The target is glutathione S-transferase from Gammaproteobacteria.

Target sequence: MTELTLVIGNQNYSSWSLRPWLFLAHHAIPFKTKKVSLFTDSMERDLAVHFSDNKVPILIDEDLEVWDSLAILEYLVERFPETRGWPEERSARAVARSVCAEMHSGFFGMRGELPMNCRRRFPGFEPGPEAQRDIDRVLGLWRFCRERYGASGPWLFGEFSAADCMYAPVVMRLLSYEIPLDTVSTVYARTLFESPAMQQWVKAGAGEAEVIDEDEADWPSVPF

Starting minibinder sequence: SLKEEALKKGKEYLEMALKLLEEGRDPKIAYTMAFFGDALLAYSVENNQKKFKDDFSIGLKHFEKVKDEENKKLGEEAIKVLEKFL

Modelled complex:
């Protein structure tokens, strides 16, 4: 029996935590969740026992700690090869890693202006120029992946992969802030959003009582 | 006109893609109809025959994976419509 623990932040807000969490949940890999409150005094106490420099997510596999959401995904794909967590074909796999790396290291306008929120919708939200440029790039990447690699199934590269995990928080952002999407991107976003594992996260996040003001957008909102 | 017909059908197919997804139909037919709708808009709104043919071809690749007979009939009917604009 595998004894995995995933240390995560608030499910309503923590986009980084969602990434490896979704991989585990989608593949029904058994794991325990340890939640810590983001950006609080308790966060530092709760994380002081880990080498991760006070960051979530952290995957604990017995005495091994893996930190950084993308590193955790790479570890999980290697640990559970039956998941086929990257595309099998080399060129598709290289592109999948490229779009994941771009998500990992970029899109700071979109990430800053559209903080993840599972509880609220933001009708009429207007992204600034930097956020809009990031959104346009993401939608371009999604369409490219669907056009070239997607025909075998409903996920970004056809089959469910780490790339879907990396972009799941963006799906939540784009839906919460009611960003206009082309129809292909809408089908992708809705497919991921309505998947059982994603719905489990969304419902848990929406049910959390704690509000972190710094992670709430400064825009009128309604319940999701 | 031909452009007016393509515009009307393109919008119809894009709406249909979302409706099929909401009905819980296989996303592959939703993607098929989305690419077909985009092709018709490329023809009608963008006046871009190359993009029409490219999107149509991509839609056909997605359609090859559609197994359900009802969804196959839907896509086959749409293909006949798109062929008018080749």
């Amino acid at each position: 029996m595998t004894e995995l623990t995933l240390v995560i932040g608030n499910q309503n807000y923590s986009s980084w935590s969602l990434r490896p969490w979704l991989f585990l949940a989608h593949h029904a890999i058994p794991f325990k969740t340890k939640k810590v409150s983001l950006f609080t005094d308790s966060m530092e106490r709760d994380l002081a026992v880990h080498f991760s420099d006070n960051k979530v997510p952290i995957l604990i596999d017995e005495d091994l700690e893996v930190w950084d959401s993308l590193a955790i995904l790479e570890y999980l794909v290697e640990r559970f090869p039956e998941t086929r967590g990257w595309p099998e074909e080399r060129s598709a796999r290289a592109v999948a890693r490229s779009v994941c790396a771009e998500m990992h290291s970029g899109f700071f306008g979109m990430r800053g202006e559209l903080p993840m929120n599972c509880r609220r919708r933001f009708p009429g939200f207007e992204p600034g120029p930097e956020a809009q440029r990031d959104i346009d790039r993401v939608l371009g990447l999604w369409r490219f992946c669907r056009e070239r690699y997607g025909a075998s199934g409903p996920w970004l590269f056809g089959e469910f992969s780490a790339a879907d995990c990396m972009y799941a928080p963006v799906v939540m952002r784009l839906l919460s802030y009611e960003i206009p999407l082309d129809t292909v991107s809408t089908v992708y976003a809705r497919t991921l959003f309505e998947s059982p594992a994603m719905q489990q996260w969304v419902k848990a996040g929406a049910g959390e009582a704690e509000v972190i003001d710094e992670d709430e957008a400064d825009w009128p909102s309604v319940p999701f | 006109s031909l452009k007016e017909e393509a515009l009307k059908k393109g919008k119809e197919y894009l709406e249909m893609a979302l409706k099929l997804l909401e009905e819980g139909r296989d996303p592959k037919i939703a993607y098929t109809m989305a690419f077909f709708g985009d092709a018709l808009l490329a023809y009608s709104v963008e006046n871009n025959q190359k993009k029409f043919k490219d999107d149509f071809s991509i839609g056909l690749k997605h359609f090859e994976k559609v197994k359900d007979e009802e969804n196959k009939k839907l896509g086959e009917e749409a293909i006949k419509v798109l062929e008018k604009f080749l």

Every structure here, and every gain, loss or tie, is a computed estimate and not a measurement.

What does A34->V + H62->F do to the starting binder, our first reference? The calculation strongly disfavors it. In the reference, A34 on binder helix 2 lies against target T183 and V184, while H62 on helix 3 hydrogen-bonds to target R146 and touches target A151. The variant cannot be placed reliably. Valine may crowd a tight spot, and phenylalanine cannot keep the hydrogen bond, but the two effects are not separated.

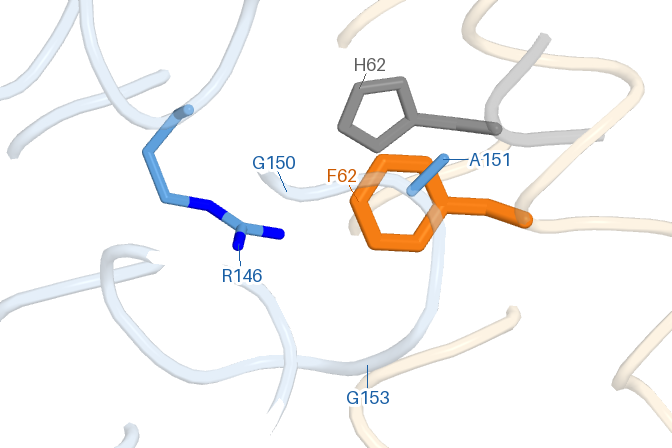
H62->F beside target R146, G150, A151 and G153, with the old side chain gray, the new one orange and target residues blue. Each close-up shows one of several predicted models, with close polar atoms joined by dashes; the discussion ignores those that don't recur across predictions.

How does D38->P fare? Predicted binding is greatly reduced. D38, on helix 2, forms a salt bridge with target R143, and with proline no dependable complex emerges. Proline removes the charge, but the likelier problem is that it lacks a backbone NH and distorts a helix facing the target.

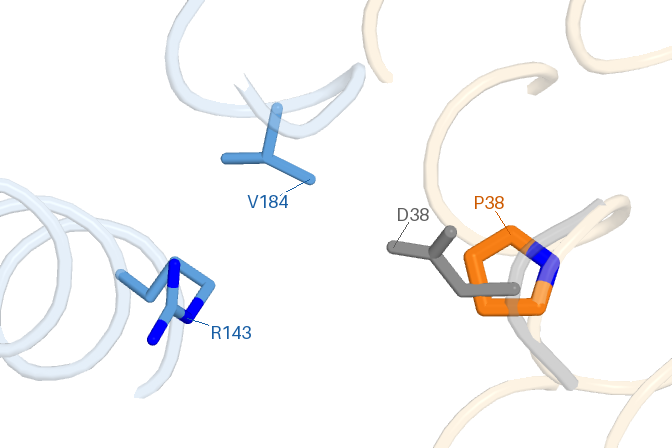
D38->P with target R143 and V184.

What follows from Y31->F + F35->Y? This pair is heavily disfavored. Binder Y31 nestles among target R146, P154, V184, V187 and Y188 and hydrogen-bonds to the P154 backbone. F35, a turn further along helix 2, meets target E147 and V184. The variant's placement is uncertain. One ring loses its hydroxyl and the other gains one, so a lost hydrogen bond, a polar group near target V184, or both could be responsible.

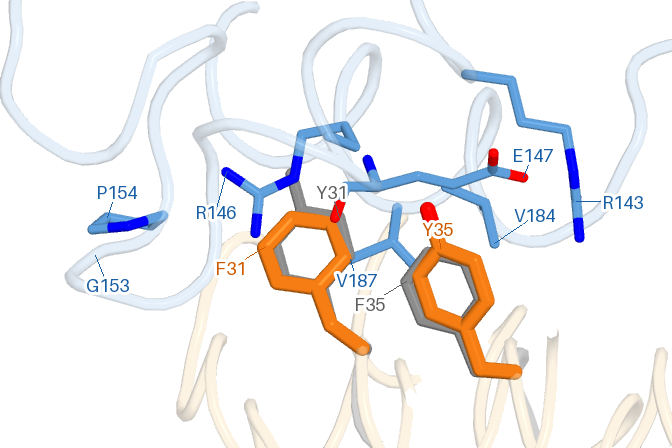
Y31->F + F35->Y overlaid on the reference complex, near target R146, E147, P154, V184 and V187.

What about L21->R? Predicted binding drops sharply. L21, on helix 1, rests against target V187 and R190, whereas the arginine variant finds no convincing position. A long, positive side chain is probably a poor partner for both a nonpolar valine and another arginine.

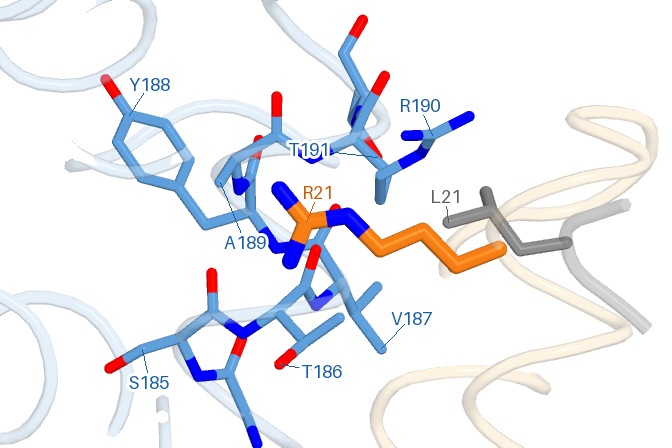
L21->R overlaid on the reference complex, near target T186, V187, R190 and T191.

How does the calculation treat A30->L? It disfavors the change. A30, on helix 2, sits against target V187, which the larger leucine only grazes. Binder D38 gains hydrogen bonds to target T183, but contacts are lost between binder L18 and target T183, binder L21 and target V187, and binder K65 and target S152. The extra bulk seems to push neighbors away from their partners.

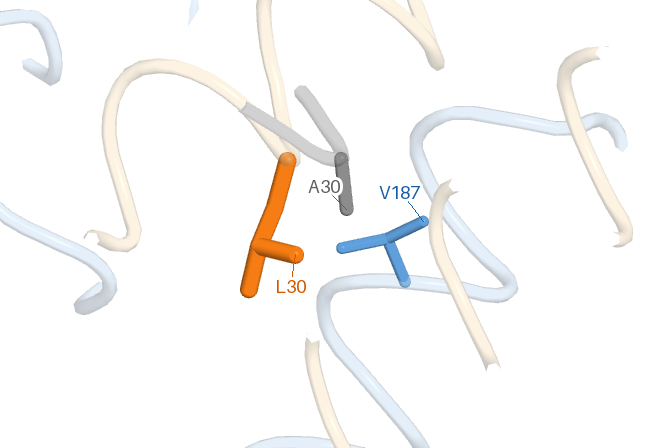
A30->L with target V187.

What comes of M16->L + Q49->Y? Predicted binding is improved, and this design becomes the reference. Neither position 16 on helix 1 nor position 49 on helix 3 keeps a lasting contact with the target, before or after, so the contacts do not explain the gain. An effect on the binder's own fold is possible, and either change could be behind it.

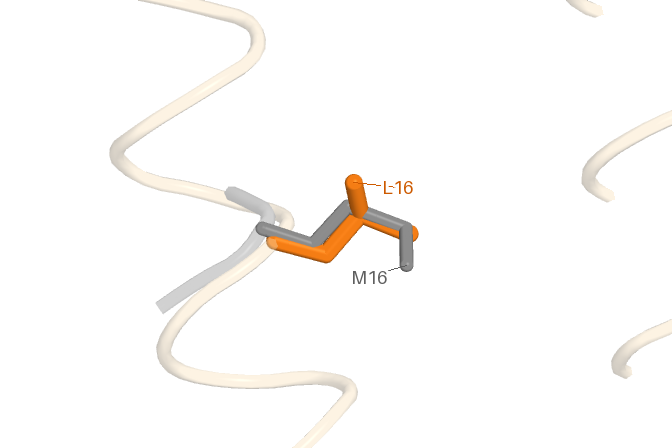
M16->L, with no target residue near enough to be drawn.

What is the effect of D38->E? Predicted binding is essentially unchanged, so the reference stays. The longer acid keeps the salt bridge to target R143 but comes near the like charges of target E147 and D182. Binder D55, on helix 3, loses its own bridge to R143, while binder Y31 gains a hydrogen bond to the target Y188 backbone. These shifts may roughly cancel.

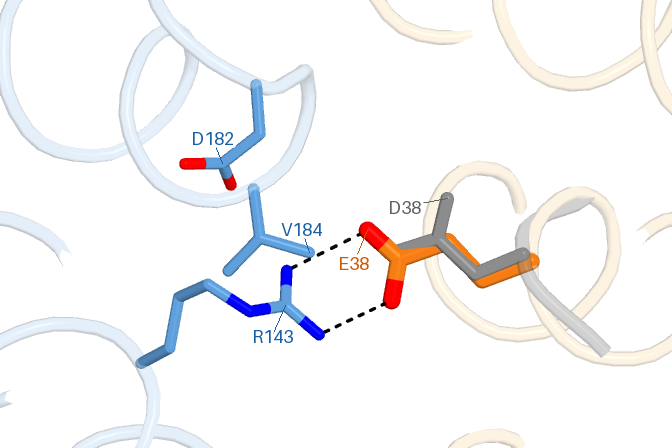
D38->E with target R143, D182 and V184.

Where does L21->F + I58->P lead? It leads to much weaker predicted binding. In the reference, L21 covers target V187 and R190, and I58 leans on target E147. No trustworthy arrangement is found for the variant. The ring may be too large for position 21 and proline may kink helix 3, and this round cannot tell which matters.

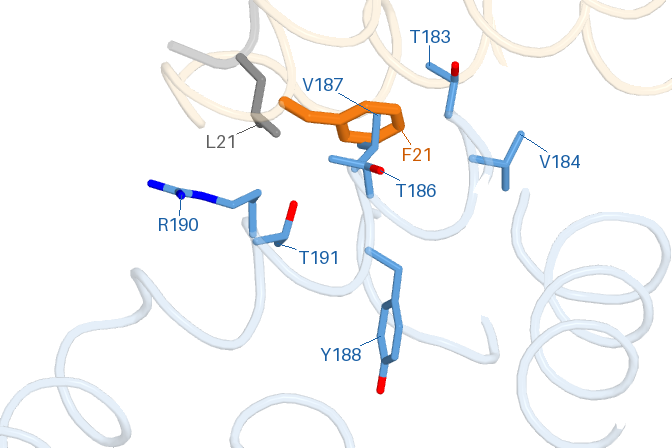
L21->F overlaid on the reference complex, near target T186, V187, R190 and T191.

How does P27->D + F35->Y turn out? The calculation disfavors it by a wide margin. P27, on helix 2, touches target P154, but aspartate makes no stable contact. Y35 hydrogen-bonds to target E147 and gives up the contact F35 had with target V184. The binder shifts, making new hydrogen bonds through Y31 and D38 while L18, L21 and A30 lose contacts with target T186, R190 and V187, respectively. The added polar bonds apparently do not repay the lost packing.

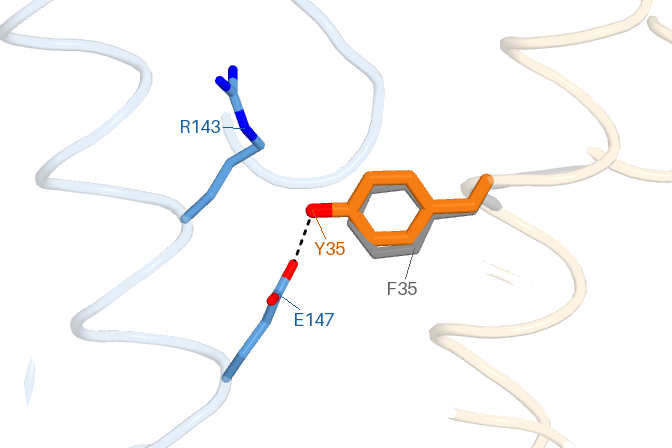
F35->Y in an overlay of the two binders, with target R143 and E147.

What happens with L21->A + K65->Y? The calculation sees little difference, and neither change is kept. Alanine still touches target V187 but no longer reaches R190. On helix 3, K65 contacts target S152, and tyrosine extends this to A151. A small nonpolar residue seems acceptable at position 21, although a gain at one site could mask a loss at the other.

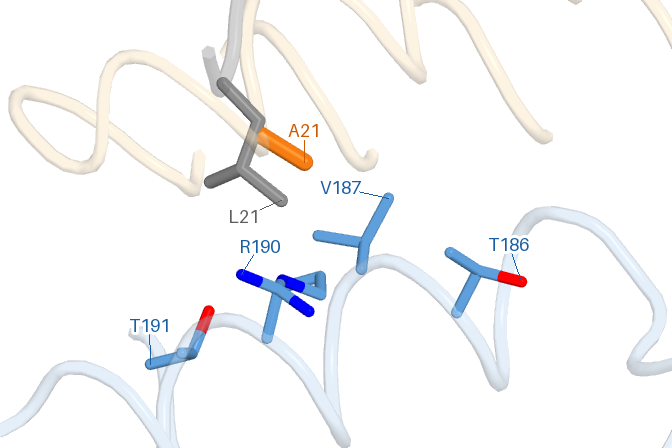
L21->A with target T186, V187, R190 and T191.

What does L18->F + L21->Q bring? It brings a steep fall in predicted binding. These helix 1 leucines cover target T183 and T186, and V187 and R190, respectively. The binder moves, and neither replacement stays in touch with the target. Added bulk at 18, added polarity at 21, or both may spoil the fit to this target helix.

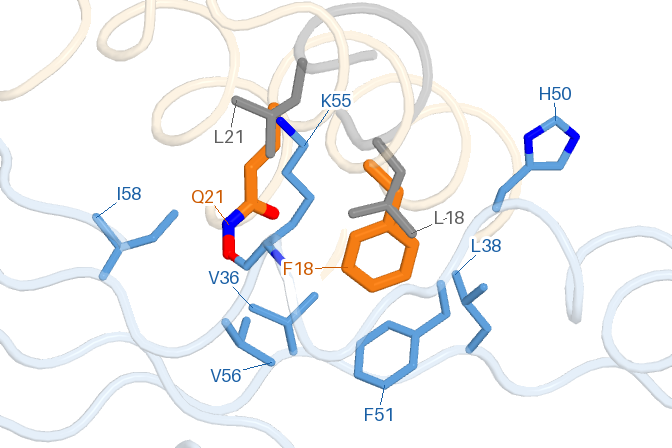
L18->F + L21->Q in an overlay of the two binders, with target V36, L38, H50, F51, K55, V56 and I58.

How does L18->A + A34->P compare with the reference? It is strongly disfavored. Binder L18 and A34 both touch target T183, with L18 also reaching T186 and A34 reaching V184. The variant has no well-defined placement. Proline within helix 2 is the natural suspect, but alanine also removes nonpolar surface from helix 1, and neither is tested alone.

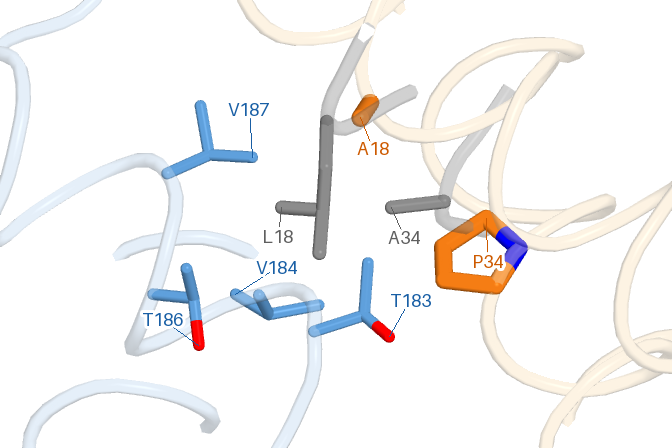
L18->A + A34->P with target T183, V184, T186 and V187.

And L18->V + D38->E? Predicted binding stays about level, and the reference is retained. Valine only brushes target T183, T186 and R190, where leucine sat firmly against the two threonines. E38 lies near the like charge of target D182, and this time neither it nor binder D55 bridges to target R143. The tie suggests that those bridges are dispensable, which supports a backbone explanation for the D38->P result.

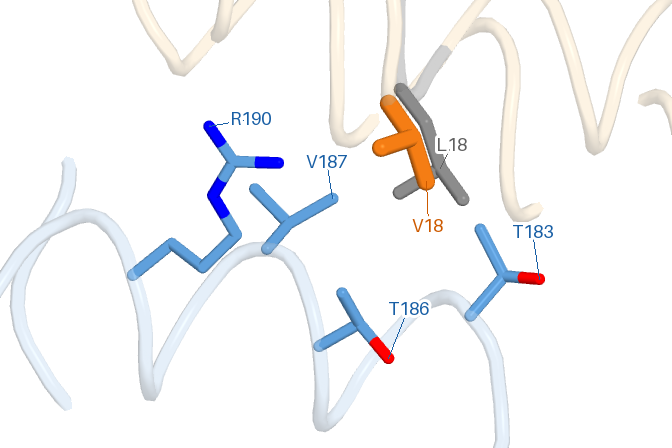
L18->V with target T183, T186, V187 and R190.

What does the calculation make of A30->I + F35->M? It disfavors the pair markedly. Isoleucine keeps alanine's contact with target V187, while methionine retains target E147 but loses V184. Binder H62 now hydrogen-bonds to the backbone of target R146, binder K65 slides from target S152 to A151, and binder Y31 gains a bond to the target Y188 backbone. Crowding at 30 and the missing ring at 35 are both plausible causes.

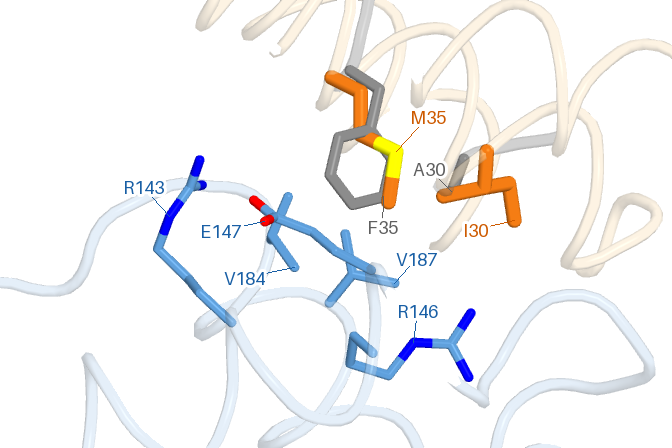
A30->I + F35->M with target R143, R146, E147, V184 and V187.

What results from L21->F + P27->Y? Predicted binding is reduced by a large amount. The contacts of L21 with target V187 and R190, and of P27 with target P154, give way to a complex too uncertain to interpret. Two aromatic rings may overfill this end of the interface. Both variants with F21 fare badly, but each carries a second change.

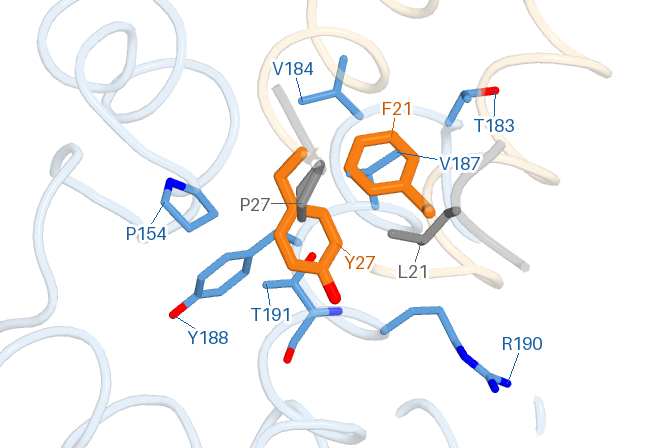
L21->F + P27->Y overlaid on the reference complex, near target P154, V187, R190 and T191.

How does Y31->D + K61->E do? Predicted binding is reduced. Aspartate trades the tyrosine's broad packing and backbone hydrogen bond for a salt bridge with target R146. Position 61, on helix 3, only skims target A151 with either side chain. Binder K28 gains hydrogen bonds to the target backbone at A151 and G153 but nears the like charge of R146, and binder D55 and H62 lose their bonds to target R143 and R146. Losing the ring is the likelier cause, though it is not isolated.

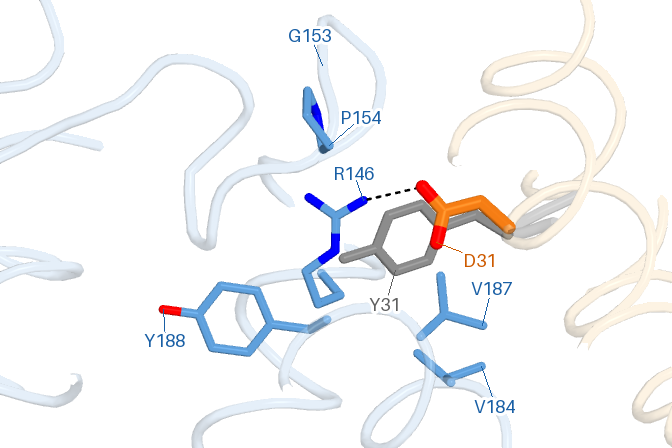
Y31->D with target R146, G153, P154, V184, V187 and Y188.

What does K65->N do? The calculation favors it, making this the new reference. Asparagine keeps lysine's contact with target S152 and adds a hydrogen bond to the backbone of target A151. A short amide suits exposed loop backbone, and that bond probably accounts for the gain.

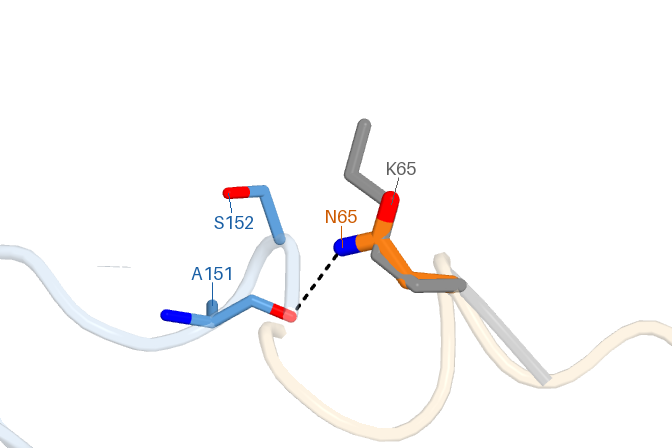
K65->N with target A151 and S152.

What is the outcome of L21->V? Predicted binding hardly moves, and leucine stays. Valine touches target V187 and R190 just as leucine does. Together with the alanine variant, this suggests that a compact nonpolar side chain is enough here.

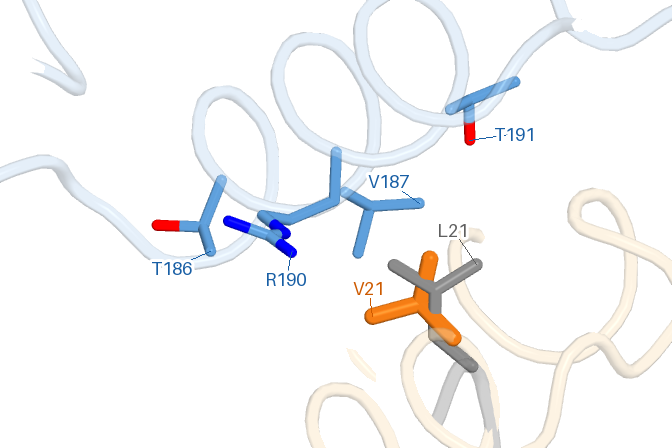
L21->V with target T186, V187, R190 and T191.

The best design overall carries M16->L + Q49->Y + K65->N. The calculation favors it greatly over the start and models its interface with confidence.

Final sequence: SLKEEALKKGKEYLELALKLLEEGRDPKIAYTMAFFGDALLAYSVENNYKKFKDDFSIGLKHFENVKDEENKKLGEEAIKVLEKFL

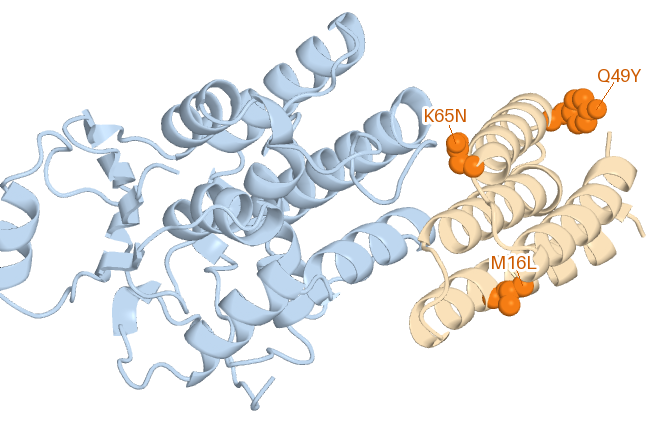
The whole final complex, with the target pale blue, the binder pale orange and side chains that differ from the start as orange spheres.

For this target, the predictions favor a close, largely nonpolar fit against the helix bearing T183, V184, T186 and V187. Binder helix 2 supplies the core: tyrosine at 31 reaching target P154 and Y188, phenylalanine at 35 against target V184 and E147, alanines at 30 and 34, and proline at 27. Of these, only position 30 is changed alone, so the other preferences are less certain. Helix 1 adds leucines at 14, 18 and 21, with valine apparently tolerated at 18 and valine or alanine at 21.

At the polar edge, the predictions favor asparagine at binder position 65 for the target A151 backbone, alongside H62 for target R146. Either acid serves at binder position 38, and the salt bridges to target R143 seem secondary. Away from the interface, binder L16 and Y49 are favored as a pair. The calculations argue against prolines within the helices, extra bulk at 30, arginine and probably other large or polar residues at 21, and giving up core packing for new polar bonds.